# Design review: a nanobody against an FCP1 homology domain protein

The target was an FCP1 homology domain-containing protein from the Telluria group, possibly a single domain of a longer chain.

Target sequence: MENDDDMRHDTRSLVFLDMDDVLCLDDVHHSGLLLKIFEQTIPDYPEMWQRLVDFGAAENLRQLHAEFKPVYVISSSWATYLDREQMCEALTRTQLQFVVQNLHAEWRTPRALSSSRRDEIEGWLEAHREPSQPFIIIDDSWSGTCLAHSPLALDGHVVLCRSGFGFTKKRLKEACRQLQRQGAVGGSAPRER

Starting nanobody: QVQLVESGGGLVQAGGSLRLSCAASGRTDIIFVMAWFRQAPGKEREFVAAVNRDGSTNYADSVKGRFTISRDNAKNTVFLQMNSLKPEDTAVYYCAAGLRDKRSTNPRAYAYWGQGTQVTVSS

The predicted pose of the binder on its target:
Amino acid sequence: MENDDDMRHDTRSLVFLDMDDVLCLDDVHHSGLLLKIFEQTIPDYPEMWQRLVDFGAAENLRQLHAEFKPVYVISSSWATYLDREQMCEALTRTQLQFVVQNLHAEWRTPRALSSSRRDEIEGWLEAHREPSQPFIIIDDSWSGTCLAHSPLALDGHVVLCRSGFGFTKKRLKEACRQLQRQGAVGGSAPRER
Amino acid sequence: QVQLVESGGGLVQAGGSLRLSCAASGRTDIIFVMAWFRQAPGKEREFVAAVNRDGSTNYADSVKGRFTISRDNAKNTVFLQMNSLKPEDTAVYYCAAGLRDKRSTNPRAYAYWGQGTQVTVSS
């Protein structure tokens, strides 16, 4: 039996996670080759998995996870051509199992040919966000251009990575500050009821 | 699977114009960036221009002001309008498609390629 005086206190933060230019910085080992491996049009090879995700960016995301234990929603072009099982396999093979273990049931933003990244995220939020649930968006300045001057950015929900640099320590600190301002609590707090 | 087919190449006098087209077929919903590269005999394949879904572009310095890339998302086709052509523009022109929302100048960043179309600019 669960007694809860405020659903917001029990609701984990959301992280809308982009892949390219956030965690995936290599120009050669990229999602295009990943898709070809899954389609079996090129053979699987170890260097692809070793290079696809930047180690430093992943470690910074792991630190964000250690502090907030958020739930992840994939807000990436990867979700256009990978299904959930394929996405989870790629995350697992690149040492991002903690994302898999904490992936939202509605795991990706809706995708349409002409929609903006902002429209996709706002659509997901309208349909699935719990009232007052803390959230941040981790995207890059190229694919996330429409976010930079949006109400989402003005309200402190957007972290934009510079192209070529990804999710740096500086961006980690920005993400943490934004979640803290929203009242997000660490994932280690037990349910009081 | 994505297939790319270029057309519009040919022989033209210096100062003239050509318009290249590249039609994408198959899983065109996964294409975010389309680009043109070119390769002259004995040289490395070099970046010419790229365009993403929202119409944003970038160009190699050697073609800025002379070439215009454009995209018709409904027809899954990218175009390269080439004006004020010079003999040094002579090359095989290749269409490329990328799955990332990034207009890279590195040919290895692109997952799909056409067979190319010859452009020859005579003096």

Numbering is sequential along each chain and follows no antibody scheme. The site on the target combined acidic loop residues (Asp20, Asp21, Asp27), His30, a helical surface (Gly32, Leu35, Lys36, Ser77, Thr80, Tyr81) and a loop bearing Trp142. The starting nanobody, the first running best, engaged it mainly through CDR3, with support from CDR1. All structures and binding effects described here were computed, not measured.

## 1. Positions 53 and 109

The binder substitutions arginine 53 to leucine in CDR2 and alanine 109 to tyrosine in CDR3 were predicted to destabilize the complex. Arg53 had only grazed target Leu113, while Ala109 had rested against target Asp27 and hydrogen-bonded through its backbone to target His30. Tyrosine may have been too large for that space, but there was no reliable model to show it. The starting design was kept.

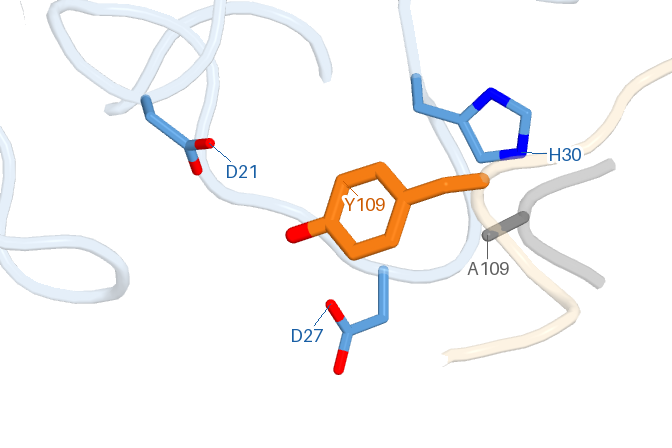
Alanine 109 to tyrosine, with the old side chain in gray, the new one in orange, and target Asp21, Asp27 and His30 in blue. The close-ups each come from a single predicted structure, whose polar contacts are dashed; the text goes by what most predictions agree on, which may be fewer bonds.

## 2. Positions 103 and 108

With arginine 103 to asparagine and arginine 108 to tyrosine, both in CDR3, computed binding went down sharply. Arg103 had lain against target Trp142, and Arg108 against target Val28. The new binder could not be placed with confidence, though removing positive charge near an acidic site was a plausible cost.

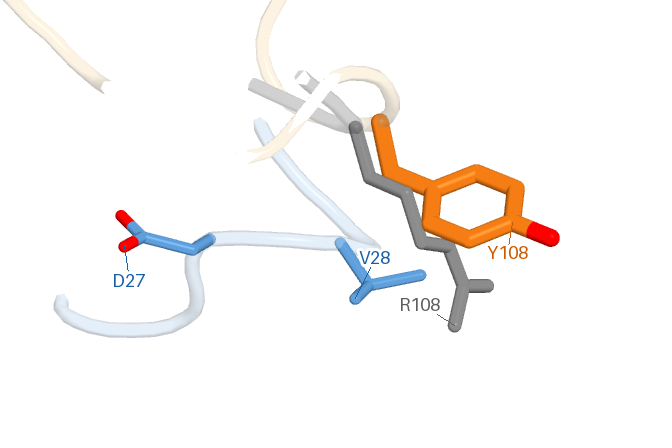
Arginine 108 to tyrosine, with target Asp27 and Val28.

## 3. Positions 30 and 111

Changing isoleucine 30 to serine in CDR1 and alanine 111 to aspartate in CDR3 was expected to give a weaker binder. Ile30 had touched target Tyr81, and Ala111 had met target Gly32 and Lys36. The new arrangement was uncertain. Serine offers less nonpolar surface, and aspartate is costly to shield from water, so either could have contributed.

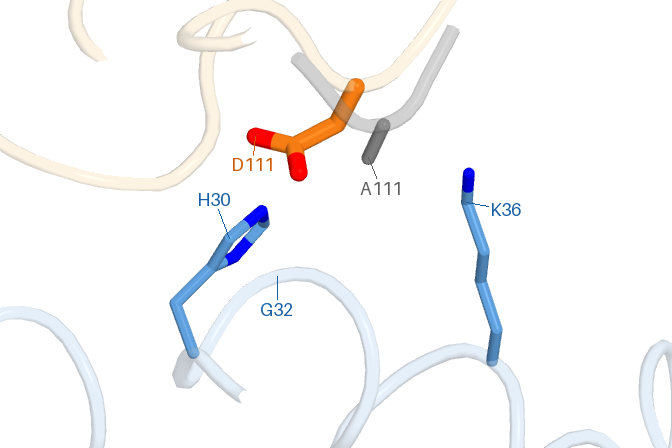
Alanine 111 to aspartate, with target His30, Gly32 and Lys36.

## 4. Positions 99 and 100

In CDR3, leucine 99 to isoleucine and arginine 100 to histidine were predicted to stabilize the complex, and this design became the running best. Ile99 still packed against target Gly32 and Leu35, and its backbone now hydrogen-bonded to target Tyr81. His100 stayed against target Asp20 and His30 but lacked arginine's salt bridge to target Asp27.

Binder Asn52 and Ser56 gained hydrogen bonds to the backbone of target Trp142, while binder Ala111 and Tyr112 loosened from target Lys36. Closer seating of CDR2 may have outweighed the losses.

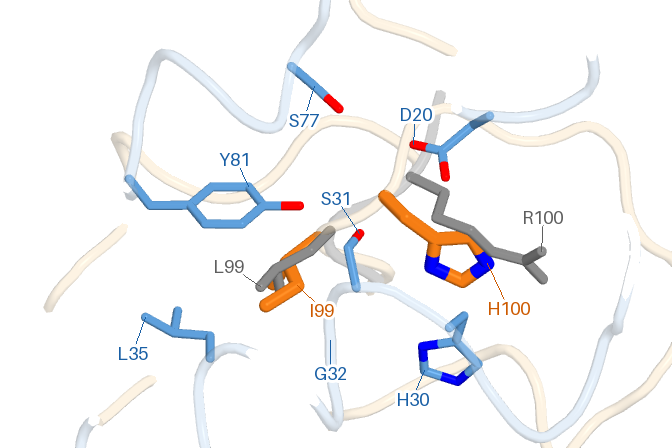
Leucine 99 to isoleucine and arginine 100 to histidine, with target Asp20, His30, Gly32, Leu35 and Tyr81.

## 5. Positions 50 and 101

Alanine 50 to lysine in CDR2, paired with aspartate 101 to glutamine in CDR3, was expected to make a much weaker binder. Ala50 had sat at the edge of target Trp142, and lysine found no lasting partner. Asp101 had hydrogen-bonded to that tryptophan and, through its backbone, to target Asp20, whereas glutamine merely leaned on the tryptophan. The nanobody shifted and its Phe32 left target Ser77 and Thr80, suggesting that the longer side chains did not fit.

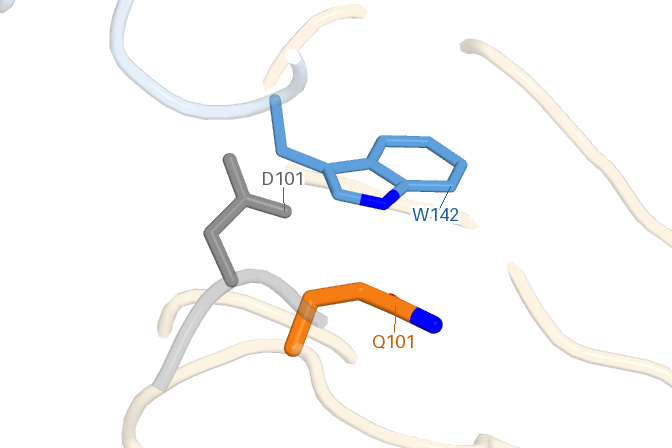
Aspartate 101 to glutamine beside target Trp142, with the old binder overlaid on the new pose.

## 6. Positions 54 and 56

After the CDR2 substitutions aspartate 54 to glutamate and serine 56 to phenylalanine, computed binding went down. The longer Glu54 reached target Ser116 and the backbone of target Arg117. Phe56 rested on target Thr145 but, lacking a hydroxyl, could not keep serine's hydrogen bonds to that residue and the Trp142 backbone. Binder Lys102 also lost its salt bridge to target Asp21. The new contacts apparently did not repay these losses.

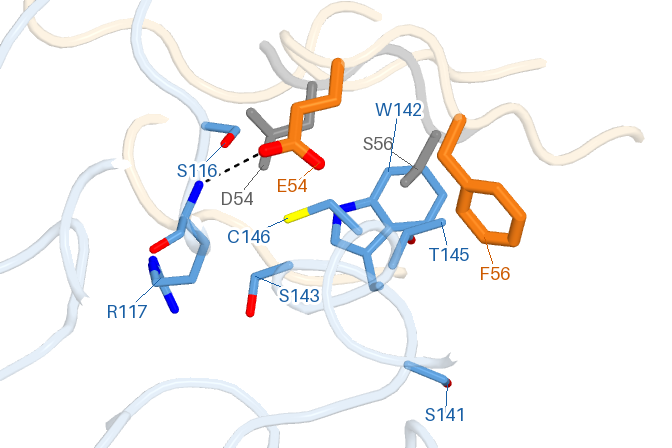
Aspartate 54 to glutamate and serine 56 to phenylalanine, with target Ser116, Arg117, Trp142 and Thr145.

## 7. Positions 52 and 101

Asparagine 52 to isoleucine in CDR2 and aspartate 101 to tyrosine in CDR3 were together predicted to destabilize the complex. Ile52 still touched target Trp142 but could not hydrogen-bond to its backbone, and binder Ser56 lost its hold there too. Tyr101 lay against target Ser77 and Ser143 without aspartate's hydrogen bonds. Packing alone seemed a poor replacement for polar contacts around this loop.

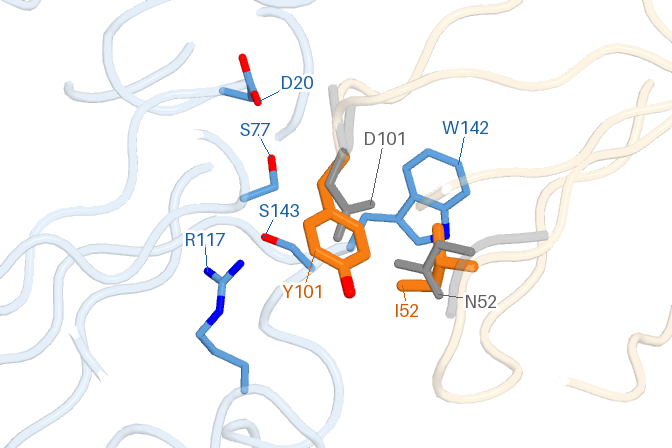
Asparagine 52 to isoleucine and aspartate 101 to tyrosine, with target Asp20, Ser77, Trp142 and Ser143.

## 8. Positions 52 and 54

The design carrying asparagine 52 to threonine and aspartate 54 to threonine was expected to be a far weaker binder. It gave no dependable structure. Asp54 had only skimmed the target around Ser116, so the likelier cause was that the short, branched threonine could not reproduce the bond from Asn52 to target Trp142.

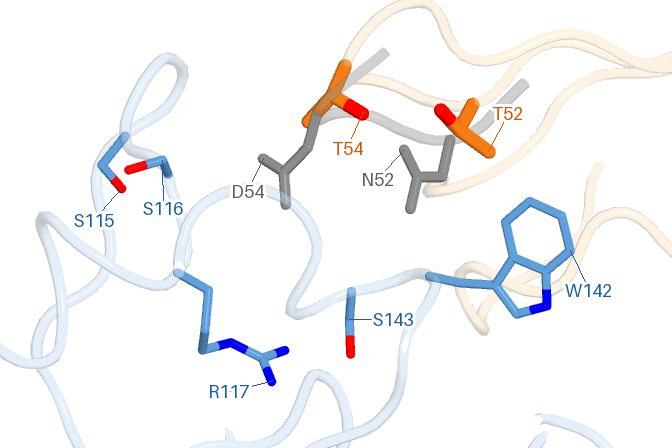
Asparagine 52 and aspartate 54 each changed to threonine, with target Ser115, Ser116, Arg117, Trp142 and Ser143.

## 9. Positions 100 and 109

With histidine 100 to asparagine and alanine 109 to valine in CDR3, computed binding went up, and both substitutions joined the running best. Asn100 made only glancing contacts where histidine had pressed on target Asp20 and His30. Val109 packed against target Asp27 and His30, which alanine had by then scarcely reached.

Binder Ile99 and Lys102 gained packing on target Tyr81 and Asp27, respectively, although some hydrogen bonds elsewhere disappeared. Valine may have filled a small gap, but its effect could not be separated from that of Asn100.

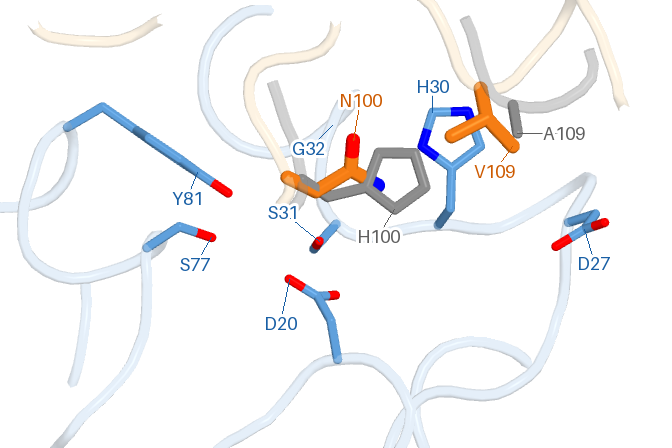
Histidine 100 to asparagine and alanine 109 to valine, with target Asp20, Asp27, His30 and Ser31.

## 10. Positions 99 and 109

Isoleucine 99 to proline and valine 109 to leucine were predicted to destabilize the complex. Pro99 met the same target residues as isoleucine (Gly32, Leu35 and Tyr81), while Leu109 kept target His30 but lost Asp27. The salt bridge from binder Lys102 to target Asp21 also went. Proline's constrained backbone or leucine's extra length may have disturbed CDR3.

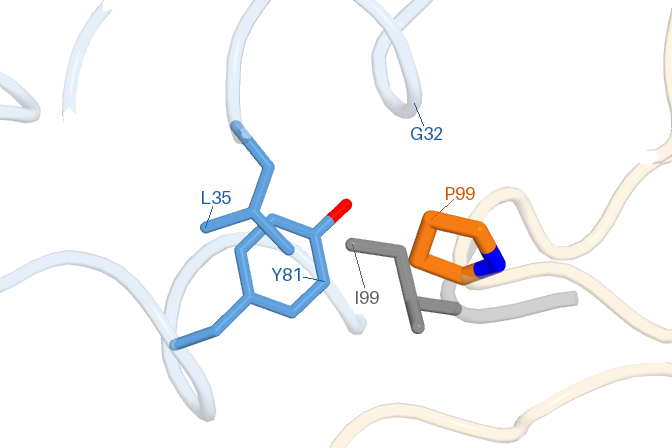
Isoleucine 99 to proline, with target Gly32, Leu35 and Tyr81.

## 11. Positions 51 and 52

In CDR2, valine 51 to isoleucine and asparagine 52 to tyrosine sent computed binding steeply down. Val51 had been marginal to the interface, whereas Asn52 had both packed against target Trp142 and bonded to its backbone. Neither replacement held a steady contact, and binder Val33 and Ser56 lost interactions with the same tryptophan. The bulky tyrosine probably could not fit there.

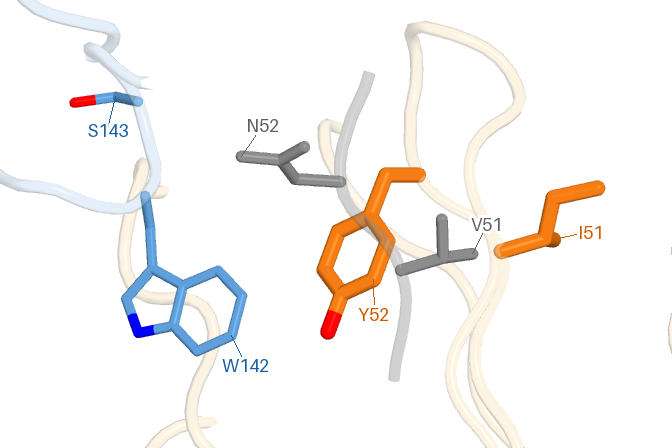
Valine 51 to isoleucine and asparagine 52 to tyrosine, with target Trp142 and Ser143.

## 12. Positions 32 and 104

Phenylalanine 32 to leucine in CDR1 and serine 104 to proline in CDR3 were predicted to destabilize the complex greatly. The smaller Leu32 kept target Ser77 but no longer reached Thr80. Pro104 lacked serine's hydrogen bond to target Asp27 and instead touched target Trp142, from which binder Val33 and Asn52 withdrew. This exchange of partners suggested a reshaped CDR3.

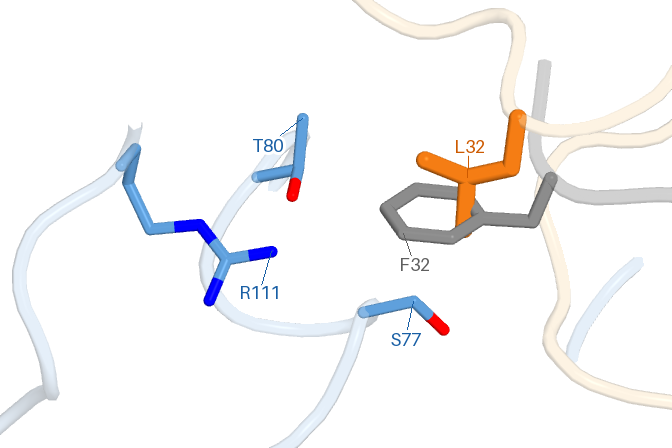
Phenylalanine 32 to leucine, with target Ser77, Thr80 and Arg111.

## 13. Positions 100 and 111

The design with asparagine 100 to serine and alanine 111 to asparagine, both in CDR3, was expected to be a stronger binder and became the running best. Where Asn100 had made only light contact, Ser100 settled against target His30 and hydrogen-bonded to target Ser31. Asn111 packed against target Lys36, which alanine had just brushed.

In CDR1, Ile30 gained target Leu35 and Phe32 gained target Tyr81, although binder Asp54 and Asp101 gave up some contacts. A compact hydroxyl at 100 and a longer reach at 111 may each have helped.

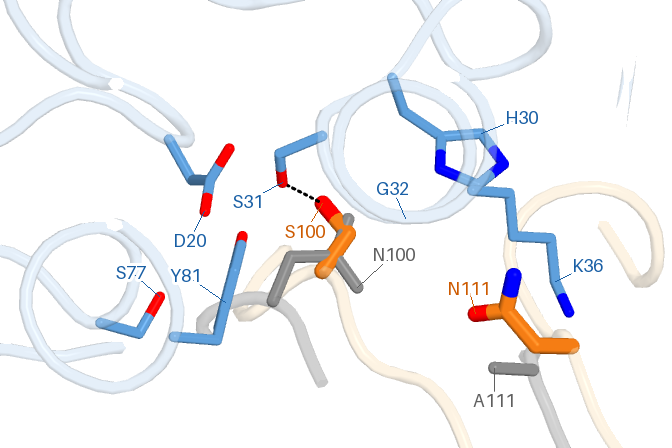
Asparagine 100 to serine and alanine 111 to asparagine, with target His30, Ser31, Gly32 and Lys36.

## 14. Positions 101 and 103

With aspartate 101 to tryptophan and arginine 103 to proline, computed binding went far down. Both new CDR3 residues touched target Trp142, but the hydrogen bonds from Asp101 to target Asp20 and Trp142 were gone. So was the backbone bond from Arg103 to target Asp21. The nanobody shifted, plausibly because of tryptophan's bulk or proline's rigidity and missing amide hydrogen.

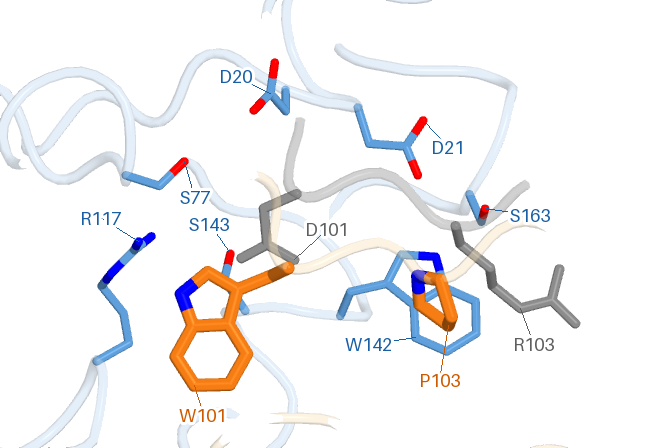
Aspartate 101 to tryptophan and arginine 103 to proline, with target Asp20, Asp21, Trp142, Ser143 and Ser163.

## 15. Positions 99 and 109

Returning isoleucine 99 to leucine while changing valine 109 to histidine was expected to yield a weaker binder. Leu99 lost target Gly32 but gained a backbone bond to target Ser77, and His109 added hydrogen bonds to target Asp27. These local contacts did not explain the result. The cost may have arisen in CDR1, where Arg27 lost a salt bridge to target Glu39, and Ile30 and Phe32 parted from target Leu35 and Tyr81.

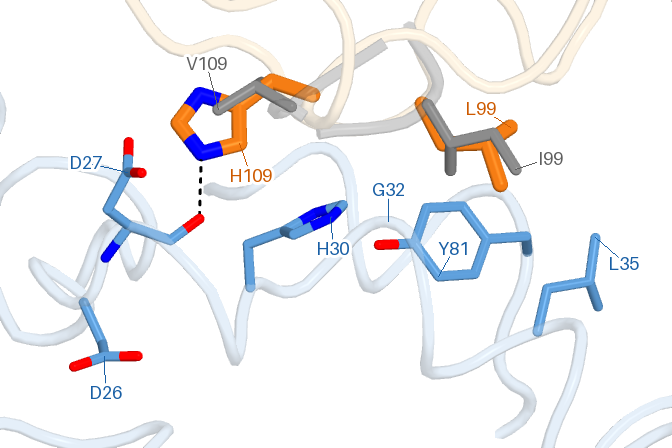
Isoleucine 99 to leucine and valine 109 to histidine, with target Asp27, His30, Gly32, Leu35 and Tyr81.

## 16. Positions 50 and 100

Alanine 50 to arginine and serine 100 to asparagine were predicted to destabilize the complex severely. Arg50 pressed against target Trp142, and Asn100 hydrogen-bonded to target His30 instead of Ser31. Binder Phe32 left target Thr80 and Tyr81, while binder Asp101 came close to the like charge of target Asp18. As with lysine earlier, a long cationic side chain at 50 may have crowded the interface.

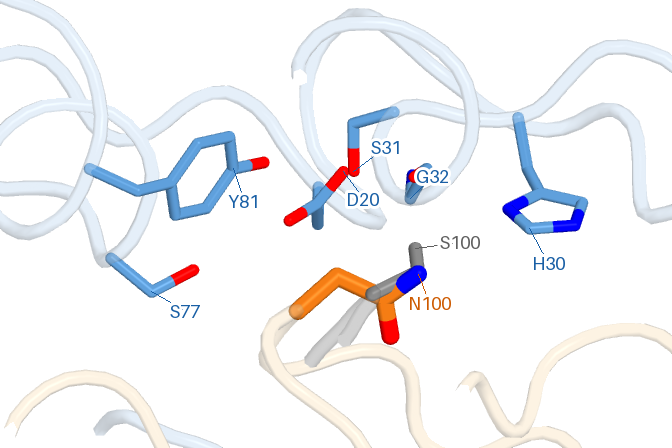
Serine 100 to asparagine, with target Asp20, His30, Ser31 and Tyr81.

## 17. Positions 100 and 112

When serine 100 to asparagine was paired with tyrosine 112 to arginine in CDR3, computed binding went down. Asn100 lay against target Ser31 and Gly32 without serine's hydrogen bond. Tyr112 had lightly touched target Lys36, and arginine, perhaps repelled by it, found no stable partner. CDR1 again lost packing on target Leu35 and Tyr81, consistent with Ser100 helping to seat that loop.

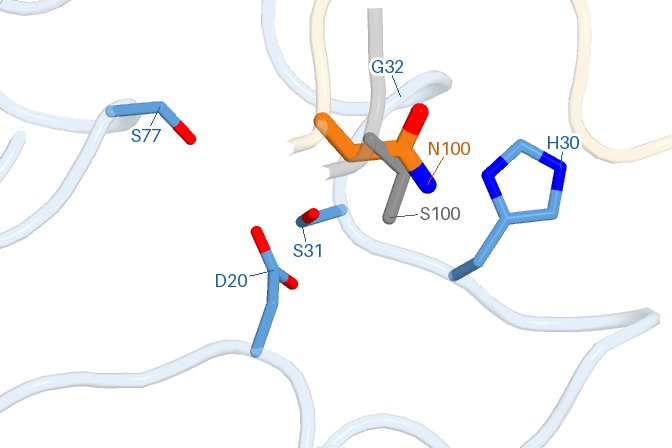
Serine 100 to asparagine, with target His30, Ser31, Gly32 and Ser77.

## The resulting design and what the target wants

Design 13 was the best overall and was expected to be a far stronger binder than the start. Its net substitutions, accumulated through designs 4, 9 and 13, were leucine 99 to isoleucine, arginine 100 to serine, alanine 109 to valine and alanine 111 to asparagine. Its interface was modelled with confidence.

Final nanobody: QVQLVESGGGLVQAGGSLRLSCAASGRTDIIFVMAWFRQAPGKEREFVAAVNRDGSTNYADSVKGRFTISRDNAKNTVFLQMNSLKPEDTAVYYCAAGISDKRSTNPRVYNYWGQGTQVTVSS

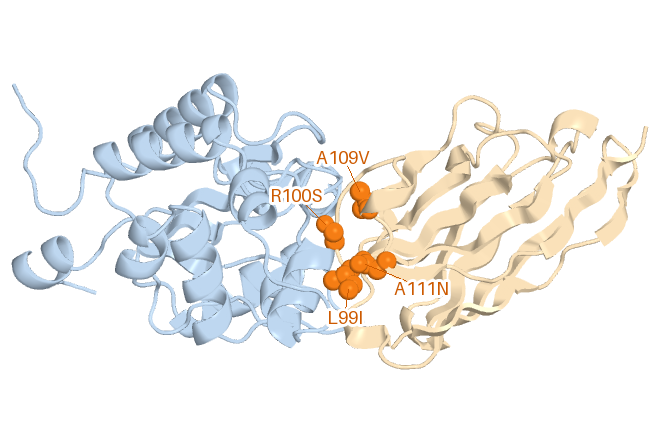
The whole final complex, with the target in pale blue, the binder in pale orange and the side chains that differ from the start as orange spheres.

Because substitutions always came in pairs, preferences at single positions remained inferences. At the target's acidic loop, the favored model had binder Lys102 forming salt bridges to Asp21 and Asp27, although that lysine was never varied. Binder Arg103, Ser104 and Arg108 supported it. Around target Trp142, the predictions favored compact hydrogen-bonding residues on the binder (Asn52, Ser56 and Asp101), with a small Ala50 alongside.

Against the target's helices, they favored nonpolar packing from binder Ile30, Phe32 and Ile99, with Asn111 reaching target Lys36. Modest size suited the stretch from target Asp27 to Ser31, with a polar serine at binder position 100 and a nonpolar valine at 109. The predictions argued against long cationic residues at 50, replacing Asn52, bulk at 56 or 101, residues larger than valine at 109, and proline at 99, 103 or 104.